The target is RsbW, a serine-protein kinase from Listeria monocytogenes serotype 4b. Its binding site is a largely helical surface on which a stretch rich in acidic and polar side chains lies beside a hydrophobic patch. The binder is a three-helix minibinder of 74 residues. All structures and binding effects described here are computed, and none has been measured.

Target sequence: MATMHDKITLQLPAKPEYVSLGRLSLSGIASRAGFSYEAIEDLKIAVSEAITNSVKHAFKGEDDGEITVEYLIYEDKLEVRVSDNGTSFDLETRKQEIGPYEVGEDAEMMRIGGLGLFLIETLMDDVKLYYDEGVSVVMTKYINEKQVEENAKSIST

Starting binder sequence: SDPETLAELRERAARNLAQRAAGDPMGEKLIAILIEFLEKFIAMVEAGEDPNLTEEERQELLRQAREILAALKQ

Here is the predicted structure of the unmutated complex.
């Protein structure tokens, strides 16, 4: 049973200069959670991509842009949620996807998500997009996933 | 202190992935899939005239995508 230990929430102005705060917070959180240096680098990049995309979409000439970053810490994984509260202008996309995004040949999703979503999908173990009043990106990375899962399979009956 | 740009983070991510995959057959297959996907992405950006992108933004996106591709192929 995956039990959440802690939840840390940052509310940031939707401005480029605050992307690094979300990334630095992630580094400290992931280090304390026991991620390898390699995994922390992947997490830093994915979080930076997600926040940067939210800043671009949330702040279209409005002064009320805000980004919420949530770090949900479990015994075996970290879940990071990045949500915008900006205008719905970027929400006029022609496609929505709910559930895991798979690396594929969907040209419209590549155009909508761009290079950032491609990298997030590549670096994270799971990525989910939610379309509502804004866009939320939920990213998951397991601690030492391949080693732990392989050992568990070998032992279990 | 030296805040890293997103372009620098992207290129380093690709380099780290390629280094991790070296000598691992499963990792090398993943890298090959990522290269093929990125090549399709670049082709789409080159071919499409997205009215939401300026020419400068389009060229910068292509530059970054090609840097990532080069890092994956190291």
């Amino acid at each position: 049973m995956a039990t959440m230990h802690d939840k840390i929430t940052l509310q940031l102005p939707a401005k480029p200069e605050y992307v690094s705060l979300g990334r630095l917070s992630l580094s400290g959180i992931a280090s304390r959670a026991g991620f390898s240096y390699e995994a922390i680098e992947d997490l830093k990049i994915a979080v930076s991509e997600a926040i940067t995309n939210s800043v671009k979409h949330a702040f279209k000439g409005e002064d009320d842009g805000e980004i919420t970053v949530e770090y949900l810490i479990y015994e075996d994984k970290l879940e990071v949620r990045v949500s915008d509260n900006g205008t719905s202008f970027d929400l006029e996309t022609r496609k929505q996807e709910i559930g895991p995004y798979e690396v594929g040949e969907d040209a419209e999703m590549m155009r909508i998500g761009g290079l950032g979503l491609f990298l997030i999908e590549t670096l994270m173990d799971d990525v989910k997009l939610y379309y509502d009043e804004g866009v939320s990106v939920v990213m998951t990375k397991y601690i030492n996933e391949k080693q732990v899962e392989e050992n568990a399979k070998s032992i279990s009956t | 202190s030296d805040p890293e740009t997103l372009a620098e983070l992207r290129e380093r991510a690709a380099r780290n992935l390629a280094q991790r995959a070296a000598g691992d057959p499963m990792g090398e297959k993943l890298i090959a899939i990522l290269i093929e996907f990125l090549e399709k992405f670049i082709a789409m950006v080159e071919a499409g005239e997205d009215p939401n992108l300026t020419e400068e933004e389009r060229q910068e996106l292509l530059r970054q995508a090609r840097e990532i591709l080069a890092a994956l192929k190291q």

In the starting model, binder helix 1 follows the polar stretch, where its R10, R12 and R20 form salt bridges with target E49, E41 and D42, respectively. Helix 2 covers the hydrophobic patch around target M110, L115 and F118, and helix 3 reaches target L115 through I68. Each round applies one or more swaps to the running best binder and is judged against it.

Round 1 makes the swap L34F, and predicted binding is slightly improved. In helix 2, the leucine rests against target F118 and T122, whereas the phenylalanine meets F118 and L119. Binder F37 also gains contact with target L115. The larger aromatic side chain probably fits this hydrophobic surface a little better, and the swap is carried forward.

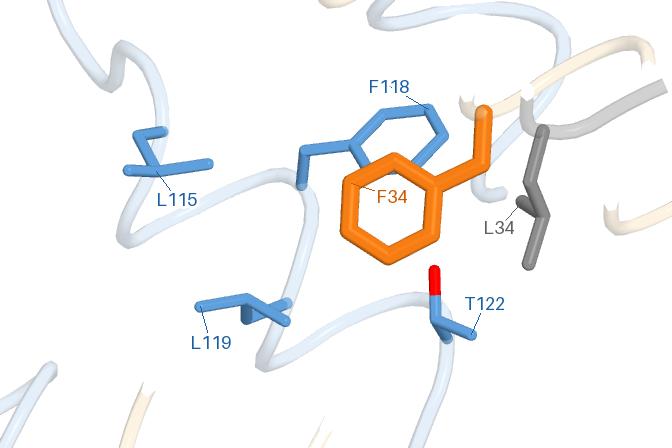
L34F with target L115, F118, L119 and T122, showing the old side chain in gray, the new one in orange and target residues in blue. Throughout, dashed lines are the polar contacts of just the one model drawn; only those that persist from model to model count as bonds in the text.

Round 2 combines L6Q, L30K and M44F, and predicted binding is stronger. In helix 1, L6 lies against the polar target residues S48, E49 and T52; glutamine keeps the T52 contact and hydrogen-bonds to E49. In helix 2, K30 only grazes target T122, against which the leucine sat, while F44 takes over the methionine's contacts with target M110 and R111. An amide suits the polar surroundings of position 6, but the gain cannot be assigned to any one swap. All three enter the running best.

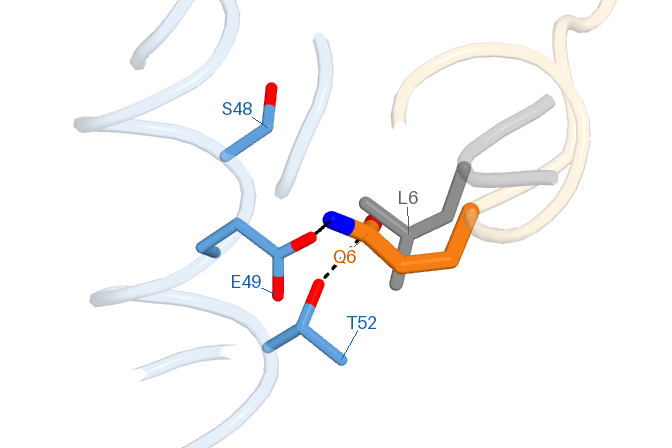
L6Q with target S48, E49 and T52.

In round 3, R20H, K40H, F41L and I68M leave predicted binding essentially unchanged. H20 stays against target E38 but lacks the arginine's salt bridge to D42. Where K40 made only glancing contact, H40 meets target Y101, V103 and M110 and hydrogen-bonds to the G104 backbone. L41 and M68 both retain target L115, adding M110 and L119, respectively. The pose shifts, and binder Q6 loses its hydrogen bond. Gains and losses may cancel, and the swaps are not kept.

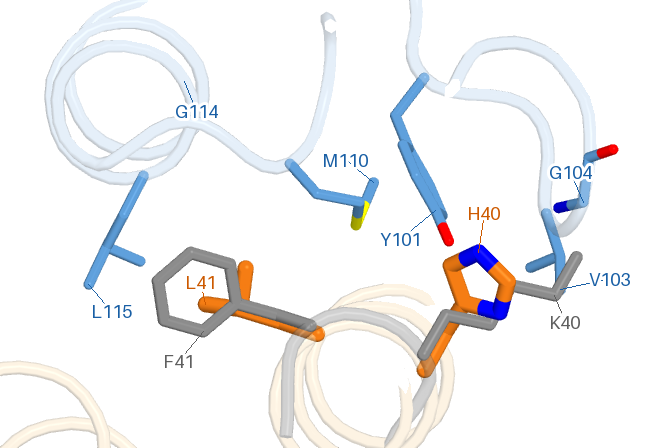
K40H and F41L with target Y101, V103, G104, M110, G114 and L115.

Round 4 introduces T5V and V45L, and the predicted effect is negative. Neither original residue has a steady target contact; afterward, V5 merely brushes target R23 and L45 still has none. Elsewhere, binder Q6 trades target T52 for S48, and binder F44 loses target M110. The swapped residues' own contacts do not explain the decline, and both swaps are dropped.

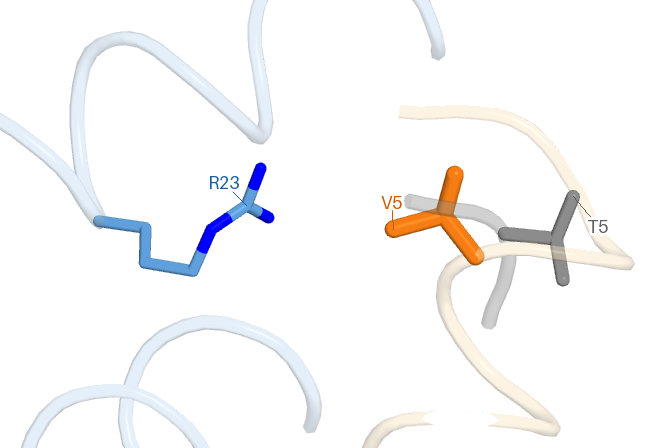
T5V with target R23.

Round 5 tests D2Q with I68L, and predicted binding is about the same. Position 2 has no stable partner either way, and leucine at 68 rests on target L115 as isoleucine does. That contact appears to accept either aliphatic shape. The running best stands.

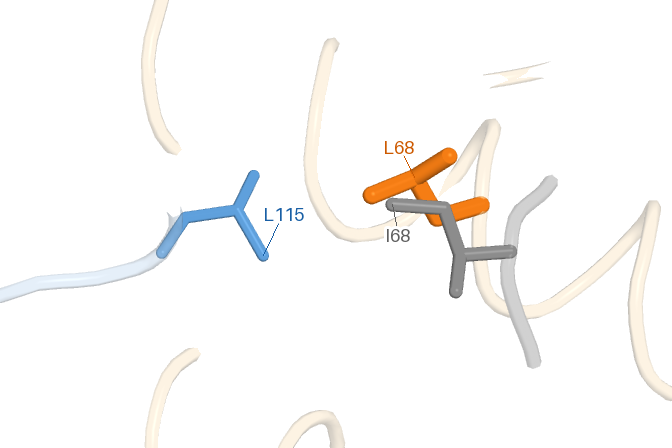
I68L with target L115.

The round 6 set, Q6L, F44P and A65L, is computed to be unfavorable. L6 touches target E49 and T52 without the glutamine's hydrogen bond, P44 gives up the ring's contacts with target M110 and R111, and L65, like alanine, hardly reaches target L115. The pose shifts, taking binder F41 and I68 off L115. Proline lacks a backbone amide hydrogen and may distort helix 2, although its effect is not isolated. The set is discarded.

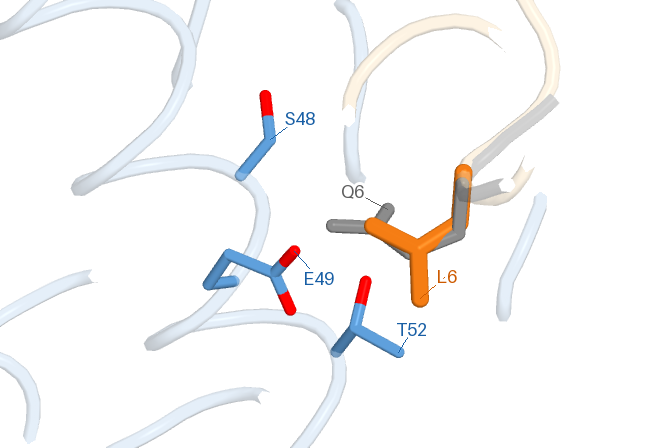
Q6L with target S48, E49 and T52.

Round 7 brings Q6N, A13V and K40W, with a neutral predicted effect. The shorter N6 hydrogen-bonds to target T52 instead of E49. V13 keeps target I45 and exchanges L119 for E41 and L123, and W40 settles against target G104 and M110, which the lysine only skimmed. However, binder L17 loses target T122 and L123, so the added bulk seems to redistribute contact without improving the fit. None of the swaps is retained.

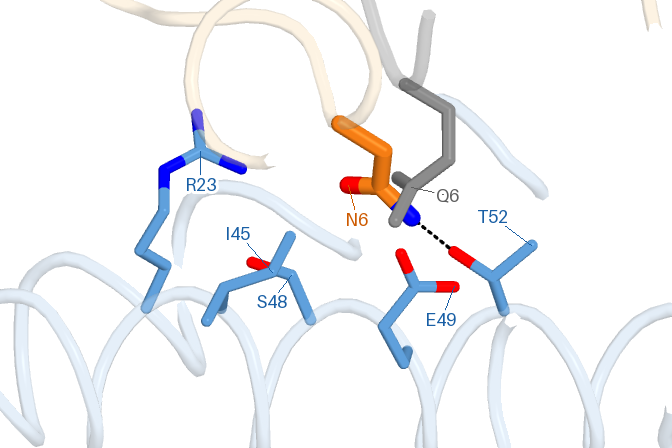
Q6N with target R23, I45, S48, E49 and T52.

Round 8 makes D2Q alone, and predicted binding is unchanged. Neither side chain engages the target consistently, so removing the negative charge near the start of helix 1 seems to matter little in this design. The running best remains that of round 2.

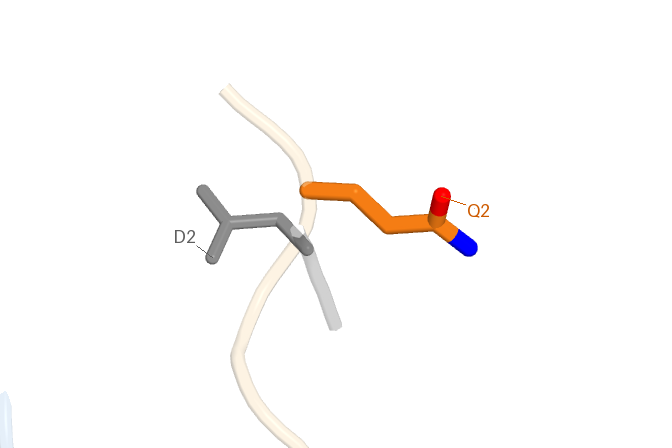
D2Q, with no target residue near enough to be drawn.

Round 9 pairs R10Q with F41M, and predicted binding is much weaker. R10 forms a salt bridge with target E49 while lying against L115 and L119. Q10 still hydrogen-bonds to E49 and touches L119, but loses both the charge pairing and L115. M41 preserves the phenylalanine's contact with target L115, and the pose shifts. Losing an arginine that spans the acidic and hydrophobic parts of the site is a plausible cause, though M41 may contribute. The pair is rejected.

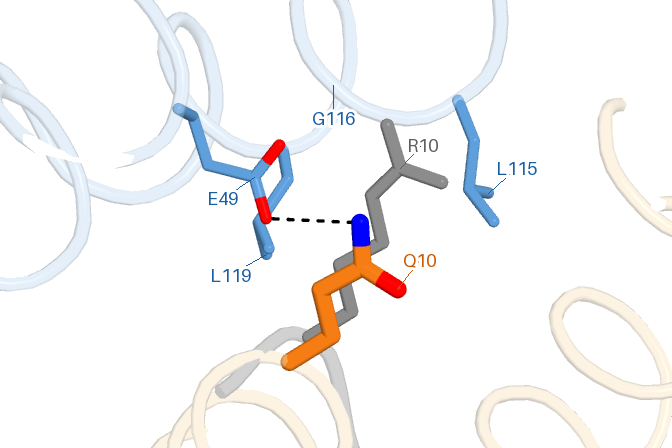
R10Q with target E49, L115, G116 and L119.

In round 10, F41Y is computed to be neutral. The tyrosine keeps the phenylalanine's contact with target L115 and adds M110 and G114, while binder Q6 loses target T52 and binder A13 loses target L119. The extra hydroxyl appears to be accommodated without finding a hydrogen-bond partner on the target. The swap is not adopted.

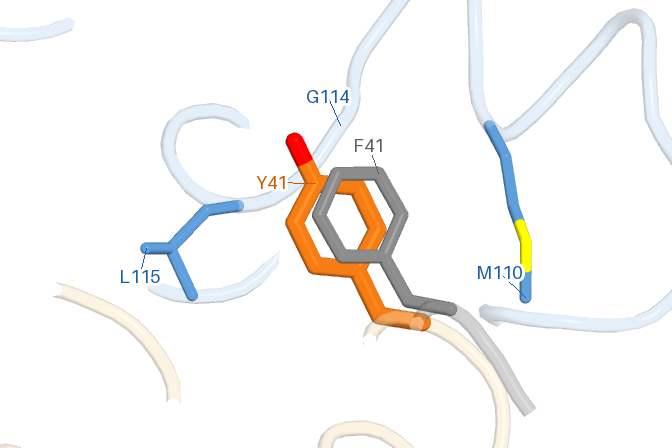
F41Y with target M110, G114 and L115.

Round 11 joins F41Y with A65S, and predicted binding stays level. Y41 again extends from target L115 to M110 and G114, while serine at 65, like alanine, only brushes L115. Binder Q6 loses its hydrogen bond to target E49 as binder D2 gains a backbone hydrogen bond with target R23. Position 65 seems too peripheral for so small a change to count, and the running best is retained.

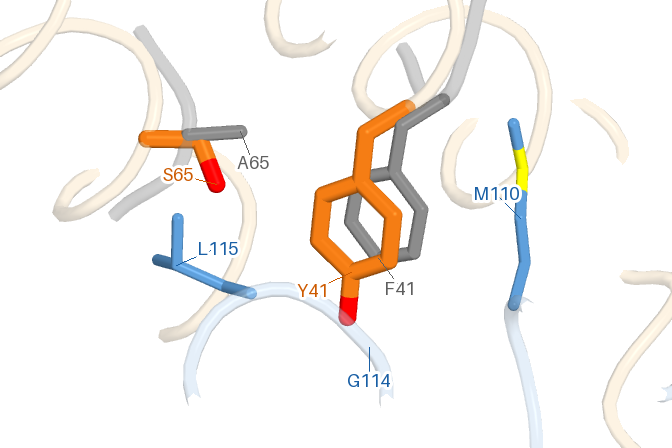
F41Y and A65S with target M110, G114 and L115.

Round 12 applies Q6L, E28D, F34Q and A71E, and predicted binding is about the same. The binder, however, adopts a different pose. L6 has none of the glutamine's steady contacts, Q34 meets target L115 in place of F118 and L119, and positions 28 and 71 remain out of contact. The tie therefore says little about how these swaps suit the original pose, and they are set aside.

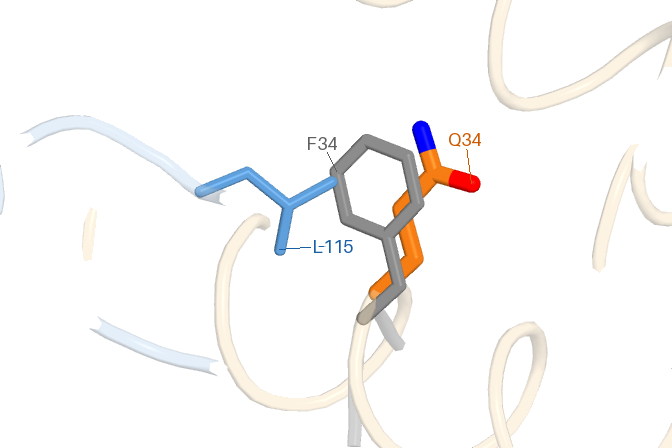
F34Q with target L115, the old binder being laid onto the new pose.

Round 13 combines D2Q, T5V, G27Y and A65S, and the predicted effect is positive. Unlike the aspartate, Q2 now lies against target P16 and V19. V5 grazes target R23, S65 stays at the fringe of target L115, and position 27 has no steady partner before or after. Elsewhere, binder Q6 gains a hydrogen bond to target S48, and binder L9 and F34 pick up target I45 and L115, respectively. D2Q alone was neutral, so the combination may seat helix 1 better, but no single swap can be credited. All four are carried forward.

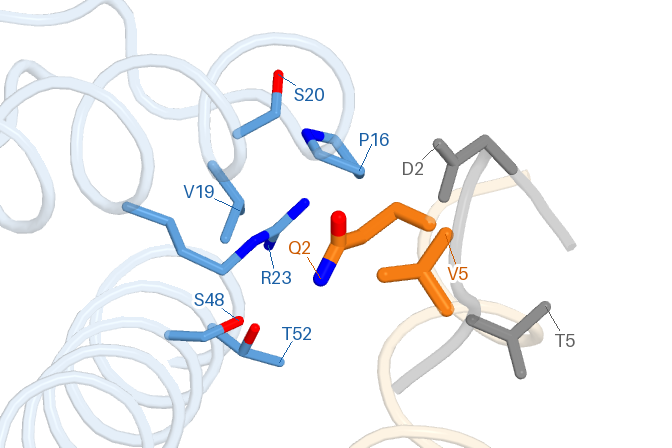
D2Q and T5V with target P16, V19, S20, R23, S48 and T52, the old binder being laid onto the new pose.

With Q2D, V5F, K30L and F44P in round 14, predicted binding is greatly reduced. No reliable pose emerges, so the new contacts cannot be described. The swaps replace Q2 at target P16 and V19, V5 near target R23, K30 with its hydrogen bond to the target T122 backbone, and F44 at target M110 and R111. A proline in helix 2 is again a suspect, though again not the only change. The variant is discarded.

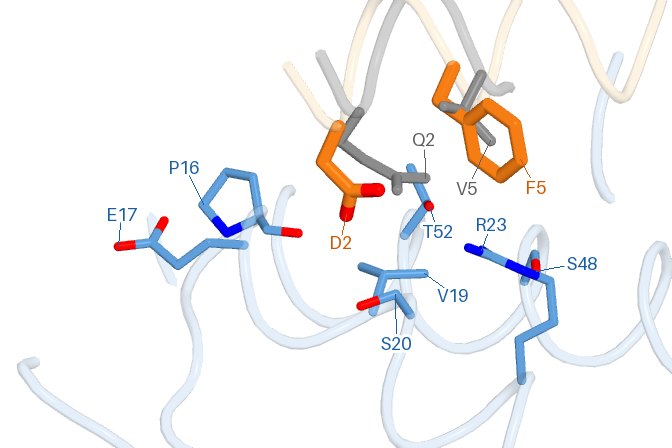
Q2D and V5F with target P16, E17, V19, S20, R23, S48 and T52.

Round 15 makes Q2D, Q6L and F34Q, which together are computed to be strongly unfavorable. D2 leaves target P16 and V19. L6 forfeits the glutamine's hydrogen bonds to target S48, E49 and T52 and moves onto L115. Where F34 covered target L115, F118, L119 and T122, Q34 retains only T122. Placing a nonpolar residue at the polar stretch and a polar one at the hydrophobic patch may drive the accompanying shift in pose. The round 13 design remains the running best.

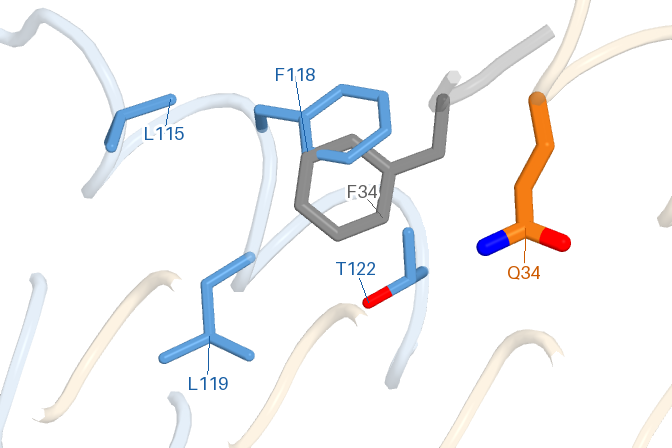
F34Q with target L115, F118, L119 and T122.

Round 16 pairs I31V with F41Y, and predicted binding is improved. Position 31 has no steady target contact in either form, and Y41 meets the same target M110, G114 and L115 as F41 does in this design. The gains lie elsewhere: binder K30 rests on target T122 and hydrogen-bonds to the M124 backbone, and binder loop residue N52 reaches target K60. A smaller residue at 31 might let helix 2 settle differently, but the swapped residues' contacts do not explain the result. Both swaps are kept.

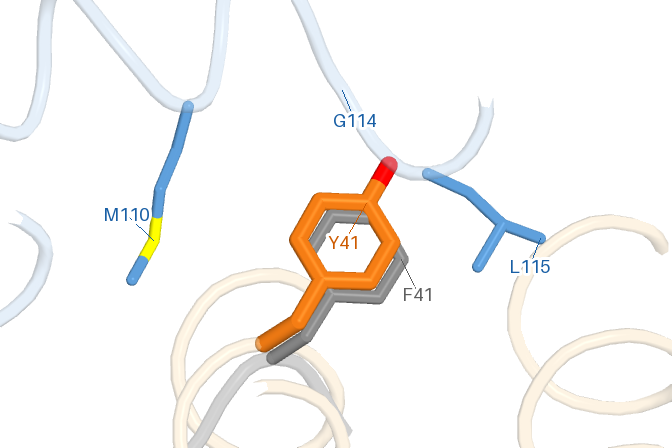
F41Y with target M110, G114 and L115.

In round 17, I68L alone leaves predicted binding unchanged. Both isomers lie against target L115, as in round 5, suggesting that hydrophobic character matters more here than branching. Binder K40 gains a salt bridge to target E105, while binder Q6 loses its hydrogen bond to target S48. Isoleucine stays.

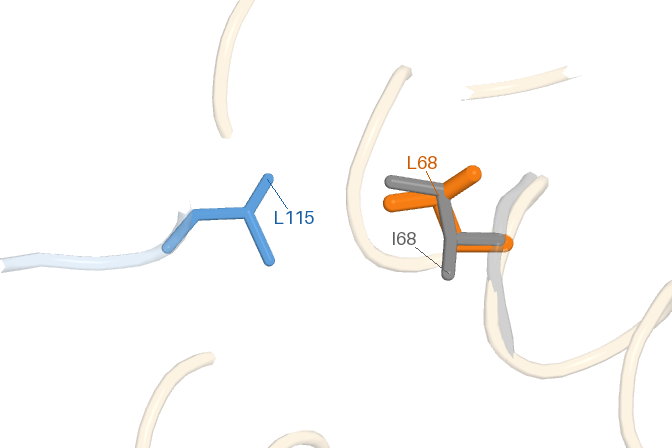
I68L with target L115.

Round 18 tests Q6L by itself, and the predicted effect is negligible. Leucine covers the same target S48, E49 and T52 but cannot make the glutamine's hydrogen bonds. Those bonds evidently bring little net advantage, perhaps because burying an amide costs its interactions with water. This cautions against attributing rounds 2, 6 or 15 to position 6 alone. The running best keeps Q6.

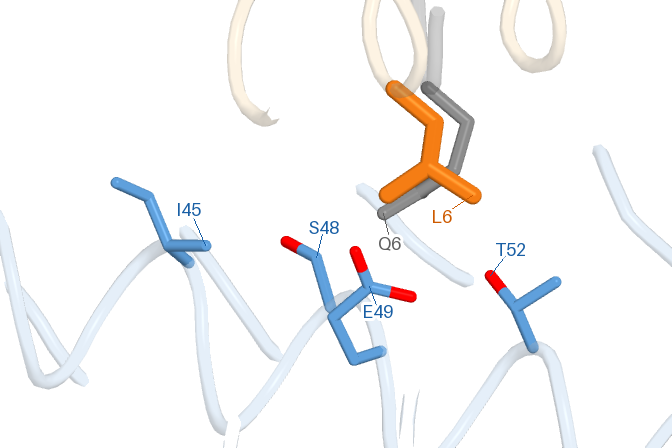
Q6L with target I45, S48, E49 and T52.

Round 19 makes R10N, and predicted binding is slightly weaker. Asparagine hydrogen-bonds to target E49 and touches L119, but lacks the arginine's salt bridge and its reach to L115. As in round 9, a neutral amide seems an incomplete substitute. The penalty is far smaller here, however, so the lost salt bridge alone is unlikely to account for that earlier drop. The swap is not kept.

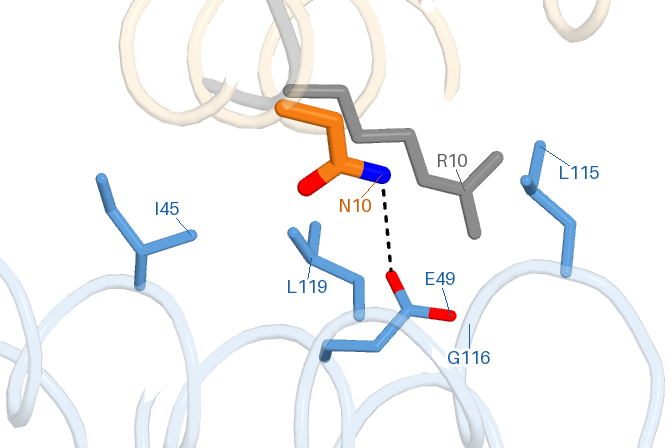
R10N with target I45, E49, L115, G116 and L119.

The best design overall is that of round 16, carrying D2Q, T5V, L6Q, G27Y, L30K, I31V, L34F, F41Y, M44F and A65S. Its predicted binding is much stronger than that of the starting design, and its interface is modelled with confidence.

Final binder sequence: SQPEVQAELRERAARNLAQRAAGDPMYEKKVAIFIEFLEKYIAFVEAGEDPNLTEEERQELLRQSREILAALKQ

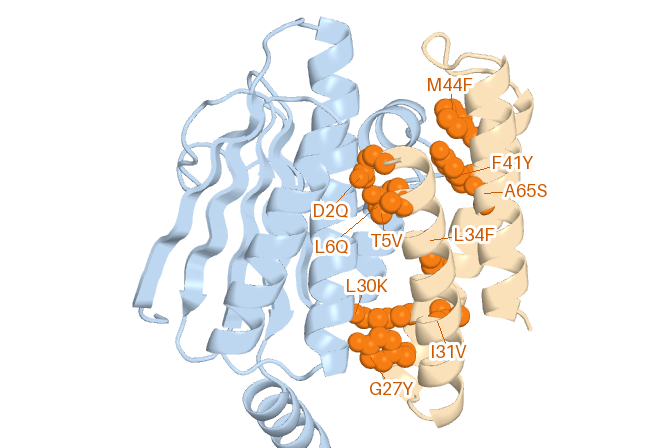
The final complex, with the target in pale blue, the binder in pale orange and side chains that differ from the start as orange spheres.

Against this target, the predictions favor a binder that pairs charges along one helix and buries aromatic side chains along the next. On helix 1, arginine is preferred at position 10, where it reaches both target E49 and the hydrophobic L115 and L119. Binder R12 and R20 pair with target E41 and with E38 and D42, while binder L9, A13 and L17 supply nonpolar contact, although none of these is tested alone. Position 6 accepts glutamine or leucine, and Q2 extends the interface only in combination with other swaps.

On helix 2, the predictions slightly favor phenylalanine over leucine at 34. Together with binder F37, phenylalanine or tyrosine at 41, and F44, it covers the target surface from M110 to T122, while binder K30 hydrogen-bonds to the target backbone at the edge. Isoleucine or leucine serves at binder position 68. The changes to avoid are neutral amides at 10 and, on the evidence of combined swaps only, proline at 44, glutamine at 34 together with Q2D and Q6L, and the pairing of T5V with V45L.